# A nanobody against the helical face of a DUF982 protein

The nanobody covered a largely helical surface of a DUF982 domain-containing protein from Hyphomicrobiales. Alanine, leucine, valine and tryptophan side chains formed a nonpolar patch there, bordered by glutamates, an arginine and polar loops.

Target sequence: MWFQPPVSVMTDKPGLSISISSVERAAEQLLTWQESGPKWRLAVAACLDALGGKGTPDQARAAFVDAAKECGMWLGG

Starting nanobody: EVQLVESGGGVVQPGGSLRLSCAASGFTFSDYLMSWVRQAPGKGPEWVSSIGKDGSFTLYADSVKGRFTISRDNSKNTLYLQMNSLRPEDTALYYCARDFIRLLLGRHSYSSQGTLVTVSS

Backbone model:
């Protein structure tokens, strides 16, 4: 389930970033982050909704961006 | 080596209850969100429920909400699923998963056998 524009996030390796452009990859990325806040929880839910056909990729993308900003991993998009 | 061992499955009548357990080893259990995924005969994997690493956060698929309760005991490295009001459509092989997205996509497996739940009259 693709979305645009891609979301750029940091990795655990200094100087390396990745570009996320699908709900599946956003969900995988969320699972690698320290869960700590409401935006992370909402992003997991939004990704699951999209994968189950109850939400849209764009809703999942927006929630993923919020989660990335909450945990300090967001670089652009 | 990461190991997840499910247990507690069986045959029950509609309306019955079962409690599934998952024993985890080979990783720091309390650092991970954990999930239950099920696969019915002839179908692809279906996400059932997830629980955050400290237990303060749970999610349920609409098909099980109000009937199933996920829980964990981090001191025992164990994940649980209490299943009440069981229906024939709950019949499936149930797996616990650390990375449920990769399991749903068929890209990753943590050597689990699952536990079979059969709901039939």
């Amino acid at each position: 389930m693709w979305f645009q524009p891609p979301v750029s996030v940091m990795t655990d390796k200094p100087g390396l970033s990745i570009s996320i452009s699908s709900v599946e990859r956003a969900a995988e990325q969320l699972l690698t982050w320290q869960e700590s806040g409401p935006k992370w929880r909402l992003a997991v839910a939004a990704c699951l909704d999209a994968l189950g056909g109850k939400g849209t990729p764009d809703q999942a993308r927006a929630a993923f961006v919020d989660a990335a900003k909450e945990c300090g991993m967001w670089l652009g998009g | 080596e990461v190991q997840l061992v499910e247990s507690g499955g069986g045959v029950v009548q509609p309306g019955g209850s079962l409690r599934l357990s998952c024993a985890a080893s080979g990783f720091t259990f309390s650092d991970y969100l954990m999930s239950w995924v099920r696969q019915a005969p002839g179908k692809g994997p279906e996400w059932v429920s997830s629980i955050g690493k400290d237990g303060s956060f749970t999610l349920y698929a609409d098909s099980v909400k109000g009937r199933f309760t996920i829980s964990r005991d981090n001191s025992k490295n164990t994940l649980y699923l209490q299943m009440n009001s069981l229906r024939p459509e709950d019949t499936a092989l149930y797996y616990c998963a650390r990375d449920f997205i990769r399991l749903l996509l068929g890209r990753h497996s943590y050597s689990s056998q699952g536990t079979l739940v059969t709901v039939s009259s």

All structures and all gains or losses in binding were computed, and none was checked by experiment. Residues are numbered sequentially along each chain, without an antibody numbering scheme. Each mutant was made from, and compared with, the best nanobody up to that point, called the working design.

## The CDR loops at the helical face

The first mutant carried D31N+I101Y. Binder Asp31 had no stable contact with the target, while Ile101, in CDR3, lay against target Ala27 and Glu28. The mutant was expected to be a much stronger binder and became the working design. Tyr101 additionally reached target Glu24 and Leu31, and binder Phe100 gained packing on target Ala27 and Val44, although binder Lys53 lost its hydrogen bond to target Gln34. The broad ring probably covered the helix better, but its effect was not separated from that of D31N.

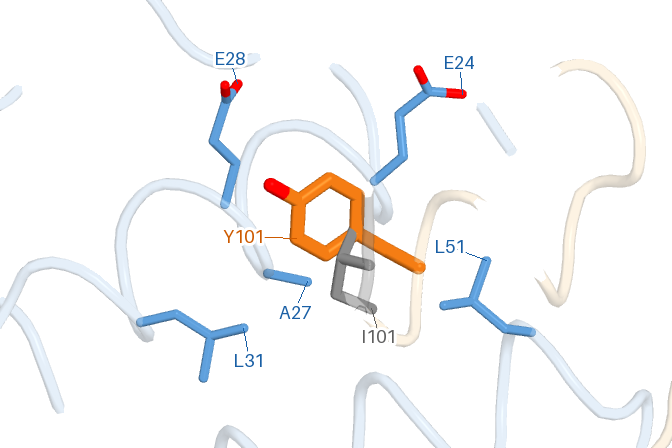
The I101Y edit, with the old side chain in gray, the new one in orange, and target Glu24, Ala27, Glu28, Leu31 and Leu51 in blue. Dashes in these pictures mark polar contacts in a single prediction; only those that persist from model to model count as bonds in the text.

G52D changed a CDR2 glycine that only grazed target Glu35. A stronger binder was expected, and the edit was carried forward. Asp52 rested against target Trp40, while binder Lys53 and Ser56 formed hydrogen bonds to the target's Gln34 backbone and Arg41, respectively. Lys53 gave up its contacts with target Glu35, and binder Asp54 no longer sat near that like charge, suggesting that the loop had settled more favorably.

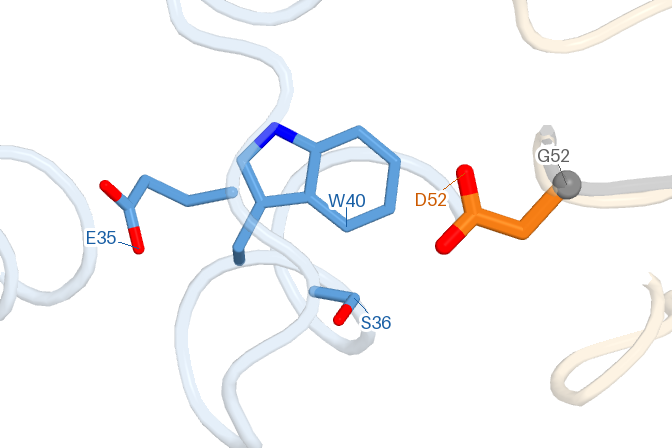
G52D beside target Glu35, Ser36 and Trp40.

At the base of CDR3, R98I replaced an arginine in marginal contact with target Leu31. This mutant was expected to be a much weaker binder. Ile98 was equally peripheral, so the contacts did not explain the result.

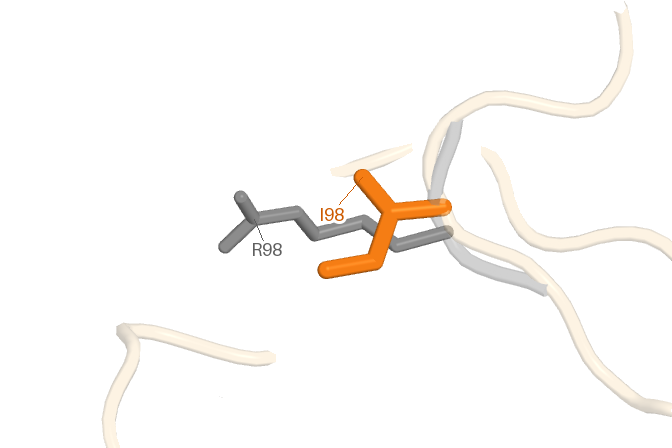
R98I, with no target residue near enough to be drawn.

K53F+L105D altered the lysine bonded to the target's Gln34 backbone and a leucine lying against target Glu24. The prediction was for a much weaker binder, and no reliable binding mode emerged. Phenylalanine has no side-chain hydrogen-bond donor, and aspartate might repel Glu24; either could have contributed.

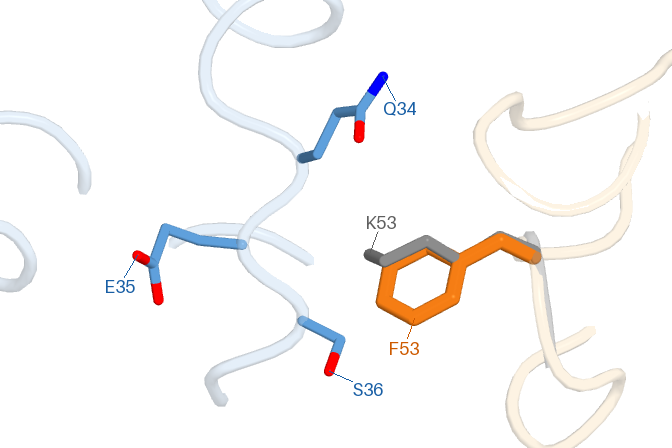
K53F overlaid on the earlier design's pose, near target Gln34, Glu35 and Ser36.

## Contacts around target Leu31 and Trp40

In L33F+Y101V, the binder's leucine had touched target Leu31, and its tyrosine had spanned target Glu24, Ala27, Glu28 and Leu31. The pair was expected to give a weaker binder. Phe33 extended to target Trp40 and Val44, but Val101 fell short of Leu31, and binder Phe100 and Leu104 lost contact with target Leu51. The added CDR1 packing apparently did not offset a looser CDR3.

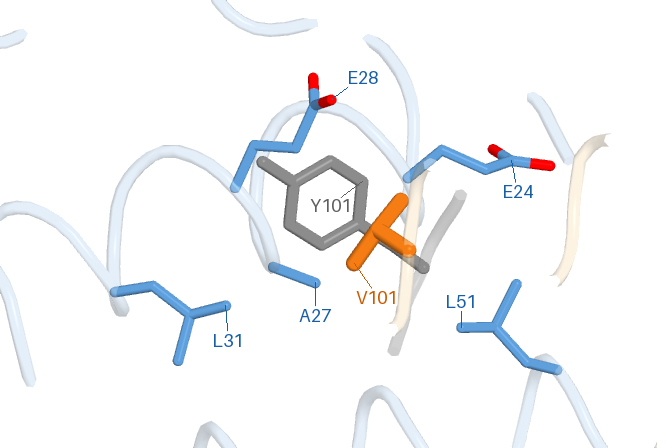
Y101V facing target Glu24, Ala27, Glu28, Leu31 and Leu51.

D52S+Y101V combined the same tyrosine edit with replacement of the aspartate on target Trp40. Here a much weaker binder was expected. Val101 again missed target Leu31, Ser52 merely brushed target Glu35, and binder Lys53 lost its bond to the target backbone. Disturbing CDR2 and CDR3 together may have compounded the cost.

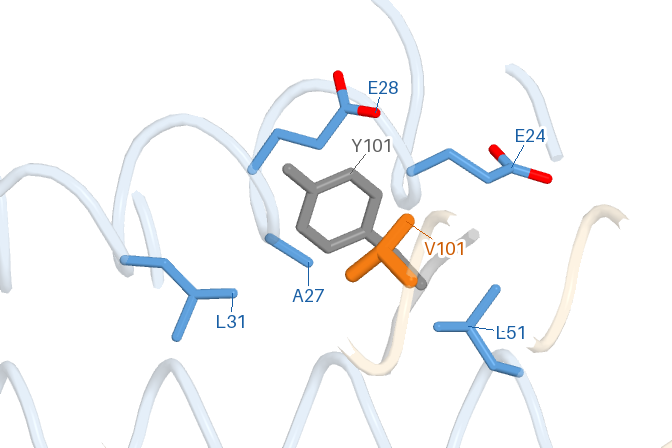
Y101V with target Glu24, Ala27, Glu28, Leu31 and Leu51 around it.

K53Q+L59Y changed the lysine bonded to target Gln34 and the leucine resting on target Ala45. The mutant was expected to bind much more weakly and could not be placed with confidence. Tyrosine may have crowded the helix, or glutamine may have failed to preserve the hydrogen bond.

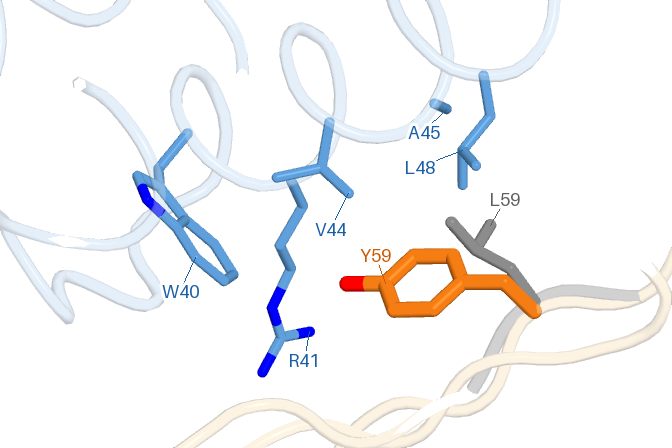
L59Y overlaid on the earlier design's pose, with target Trp40, Arg41, Val44, Ala45 and Leu48.

D52T exchanged only the aspartate against target Trp40. The expected result was a much weaker binder. Thr52 still touched the tryptophan, but binder Lys53 lost its hydrogen bond and binder Phe100 left target Ala27 and Leu51. Contact with Trp40 therefore seemed insufficient, and the shape or charge of aspartate probably helped to position the loop.

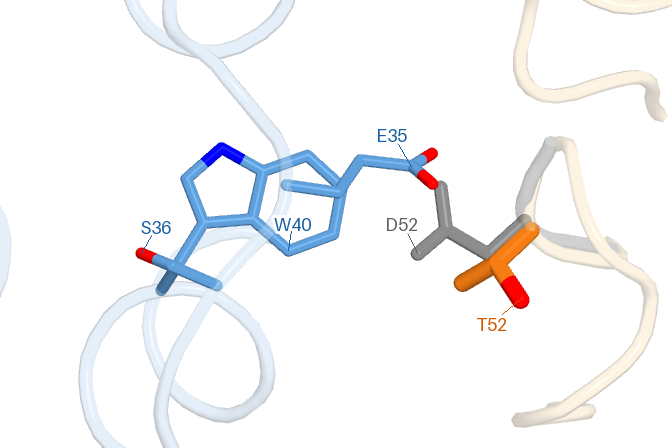
D52T next to target Glu35, Ser36 and Trp40.

Y32F+Y101F removed the hydroxyls from binder Tyr32, which had no persistent target contact, and Tyr101, which lay along the target helix from Glu24 to Leu31. A much weaker binder was predicted. Phe101 left target Glu24 and Glu28 for Cys47, Leu48 and Leu51, while binder Phe100 and Leu104 lost their hold on Leu51. The Tyr101 hydroxyl may have kept the ring toward the polar rim, although Y32F could also have mattered.

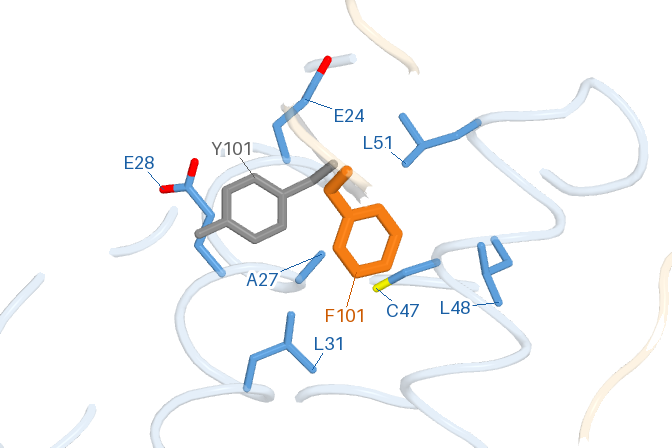
Y101F among target Glu24, Ala27, Glu28, Leu31, Cys47, Leu48 and Leu51.

Y101R replaced that helix-covering tyrosine alone. This mutant was expected to be a much weaker binder, and its position on the target was uncertain. Despite the nearby glutamates, a flexible cation appeared to be a poor substitute for a ring over target Ala27 and Leu31.

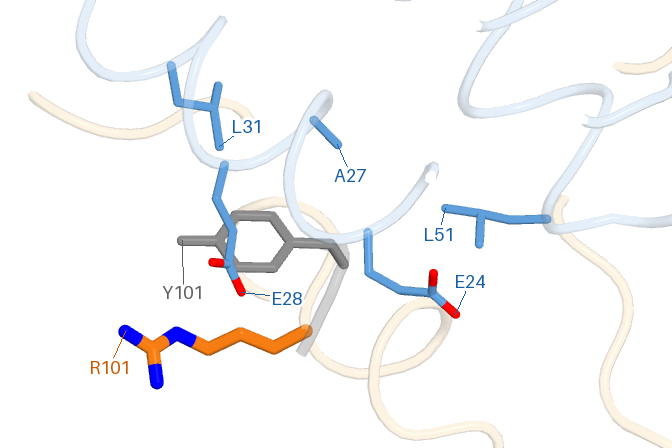
Y101R near target Glu24, Ala27, Glu28, Leu31 and Leu51.

## CDR2 and the helix bearing target Val44

F57Y+D99L altered a phenylalanine lying against target Trp40 and Arg41 and an aspartate that scarcely reached target Leu31. Binding was expected to be much weaker, with no dependable model of the complex. The added hydroxyl might have fitted poorly, or losing Asp99 might have reshaped CDR3.

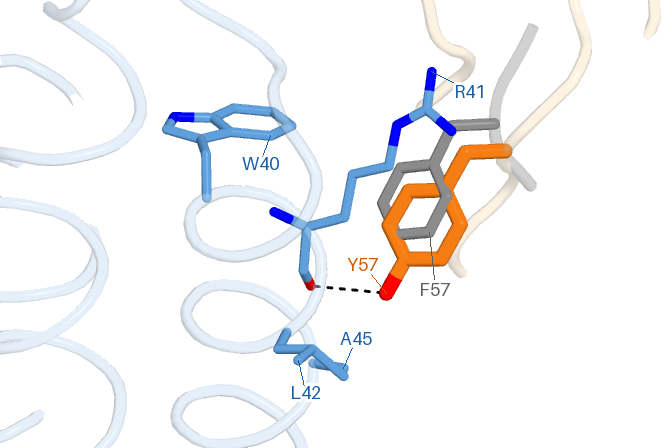
F57Y beside target Trp40, Arg41, Leu42 and Ala45.

With D52F, an aromatic ring replaced the aspartate on target Trp40. The mutant was expected to be a much weaker binder. No clear pose was found, possibly because the ring was too large to preserve the loop arrangement that aspartate supported.

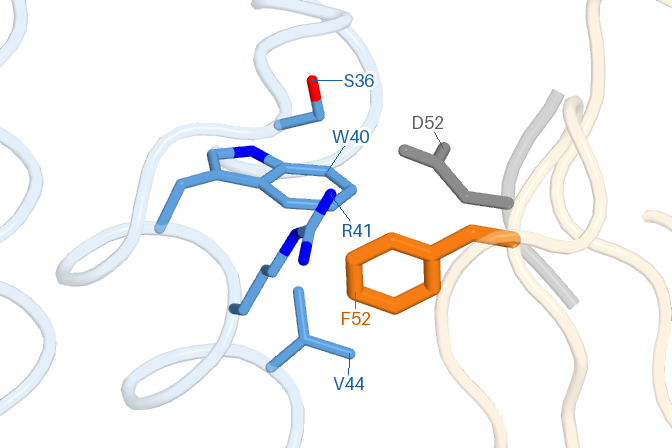
D52F with target Ser36, Trp40, Arg41 and Val44.

L59M substituted a longer, unbranched side chain for the leucine on target Ala45. An about equally strong binder was expected, and the working design kept leucine. Met59 also reached target Val44 and Leu48, but the salt bridge from binder Asp62 to target Lys54 disappeared, perhaps cancelling the gain.

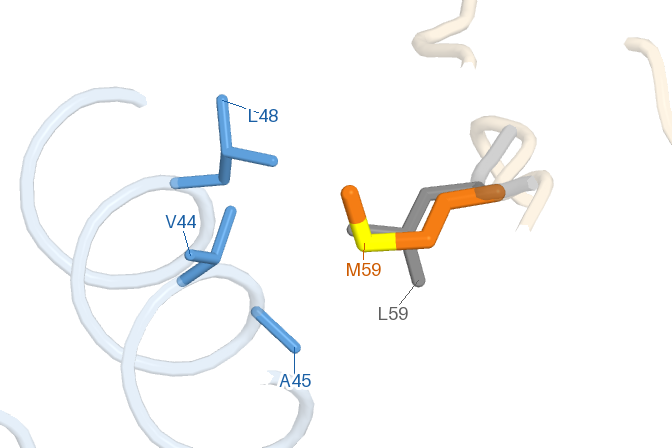
L59M against target Val44, Ala45 and Leu48.

L59V+R102G shortened the same leucine and removed an arginine side chain that skimmed target Glu28. Together the edits were expected to produce a much weaker binder, and the complex was not modelled reliably. Valine may have been too short to reach target Ala45, or glycine may have made CDR3 too flexible.

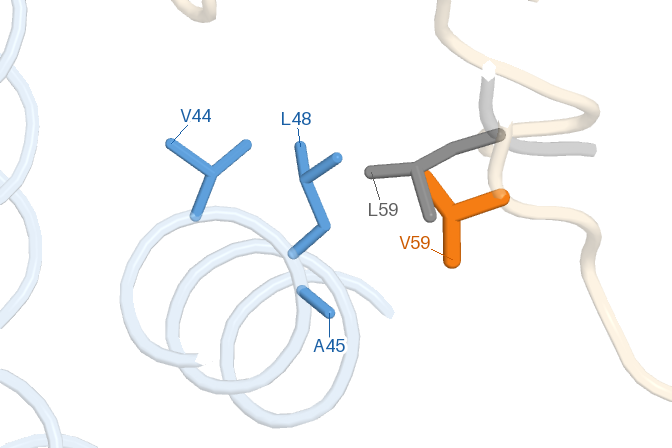
L59V facing target Val44, Ala45 and Leu48.

## Contact loops and their flanking residues

T58I+H108K changed two binder residues without lasting target contacts. This mutant was expected to be a stronger binder and became the working design. Neither new side chain engaged the target steadily, but binder Phe57 gained packing on target Val44. An indirect adjustment was plausible, though the contacts did not show which edit was responsible.

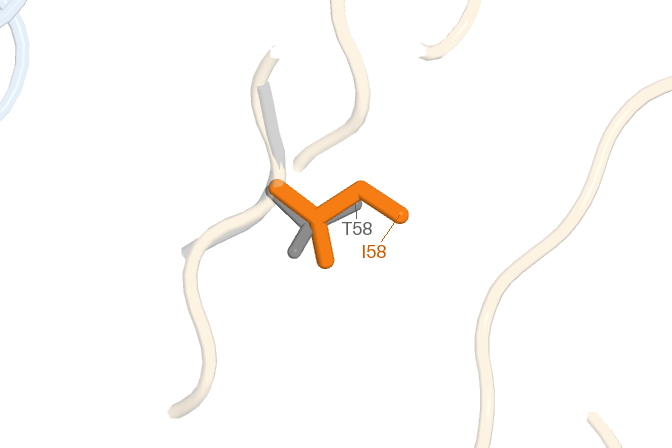
T58I, with no target residue within drawing distance.

D52E+Y101E placed glutamates where the aspartate had met target Trp40 and the tyrosine had covered the helix around target Glu24 and Glu28. A much weaker binder was expected, and no trustworthy pose was obtained. Glu101 probably traded ring packing for charge repulsion, while the longer Glu52 may have disturbed CDR2.

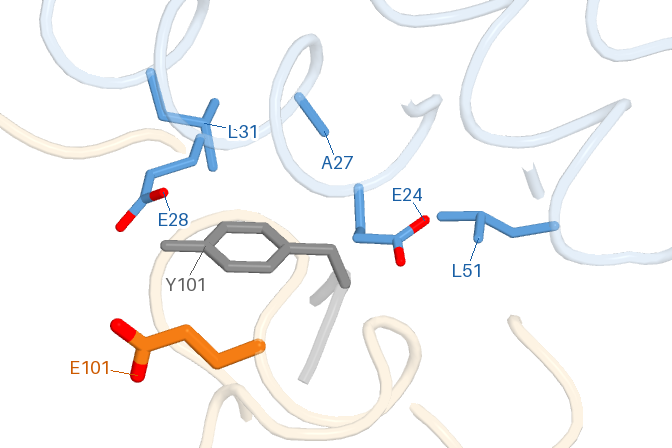
Y101E overlaid on the earlier design's pose, with target Glu24, Ala27, Glu28, Leu31 and Leu51.

R98I was then made in the updated working design, where the arginine still only grazed target Leu31. The mutant was expected to be a weaker binder. Ile98 made the same faint contact, leaving the loss unexplained at the interface; arginine may instead have supported the base of CDR3.

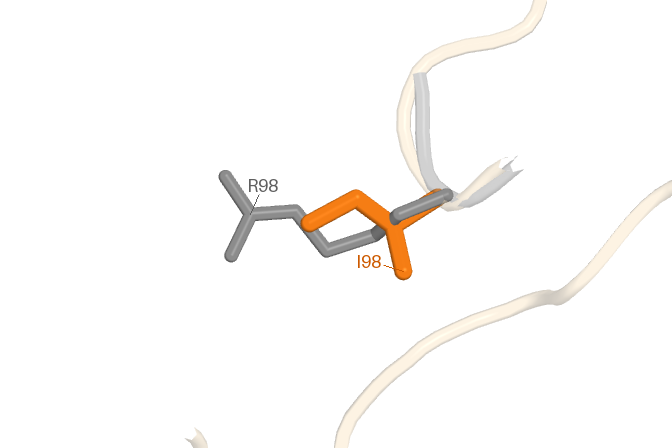
R98I, without any target residue close enough to appear.

## What the target surface favored

The best design overall carried D31N+G52D+T58I+I101Y+H108K. Its interface was modelled with confidence, and it was expected to be a much stronger binder than the starting nanobody.

Final sequence: EVQLVESGGGVVQPGGSLRLSCAASGFTFSNYLMSWVRQAPGKGPEWVSSIDKDGSFILYADSVKGRFTISRDNSKNTLYLQMNSLRPEDTALYYCARDFYRLLLGRKSYSSQGTLVTVSS

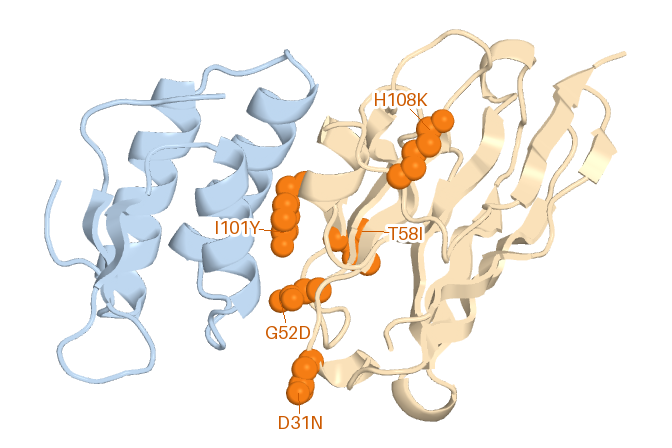
The whole final complex, with the target in pale blue, the binder in pale orange and the side chains that differ from the start as orange spheres.

The predictions favored aromatic and aliphatic cover of the target's nonpolar patch. Binder Phe100 lay across target Ala27, Leu31, Val44, Leu48 and Leu51, supported by binder Trp47, Leu104 and Leu105. Tyrosine was preferred at binder position 101, where its ring and polar tip suited the boundary between that patch and the acidic rim. Binder Phe57 covered target Trp40, Arg41 and Val44, and position 59 accepted leucine or methionine against target Ala45.

Beside target Trp40, the predictions favored aspartate at binder position 52, together with hydrogen bonds from binder Lys53 and Ser56 to target Gln34 and Arg41. Binder Asp62 paired with target Lys54. Away from direct contact, they favored keeping binder Arg98 and adopting Ile58 with Lys108.

Single edits argued against threonine or phenylalanine at binder position 52, isoleucine at 98 and arginine at 101. Paired edits suggested, less conclusively, avoiding acidic side chains opposite target Glu24 and Glu28, valine or phenylalanine at binder position 101, and replacement of binder Lys53.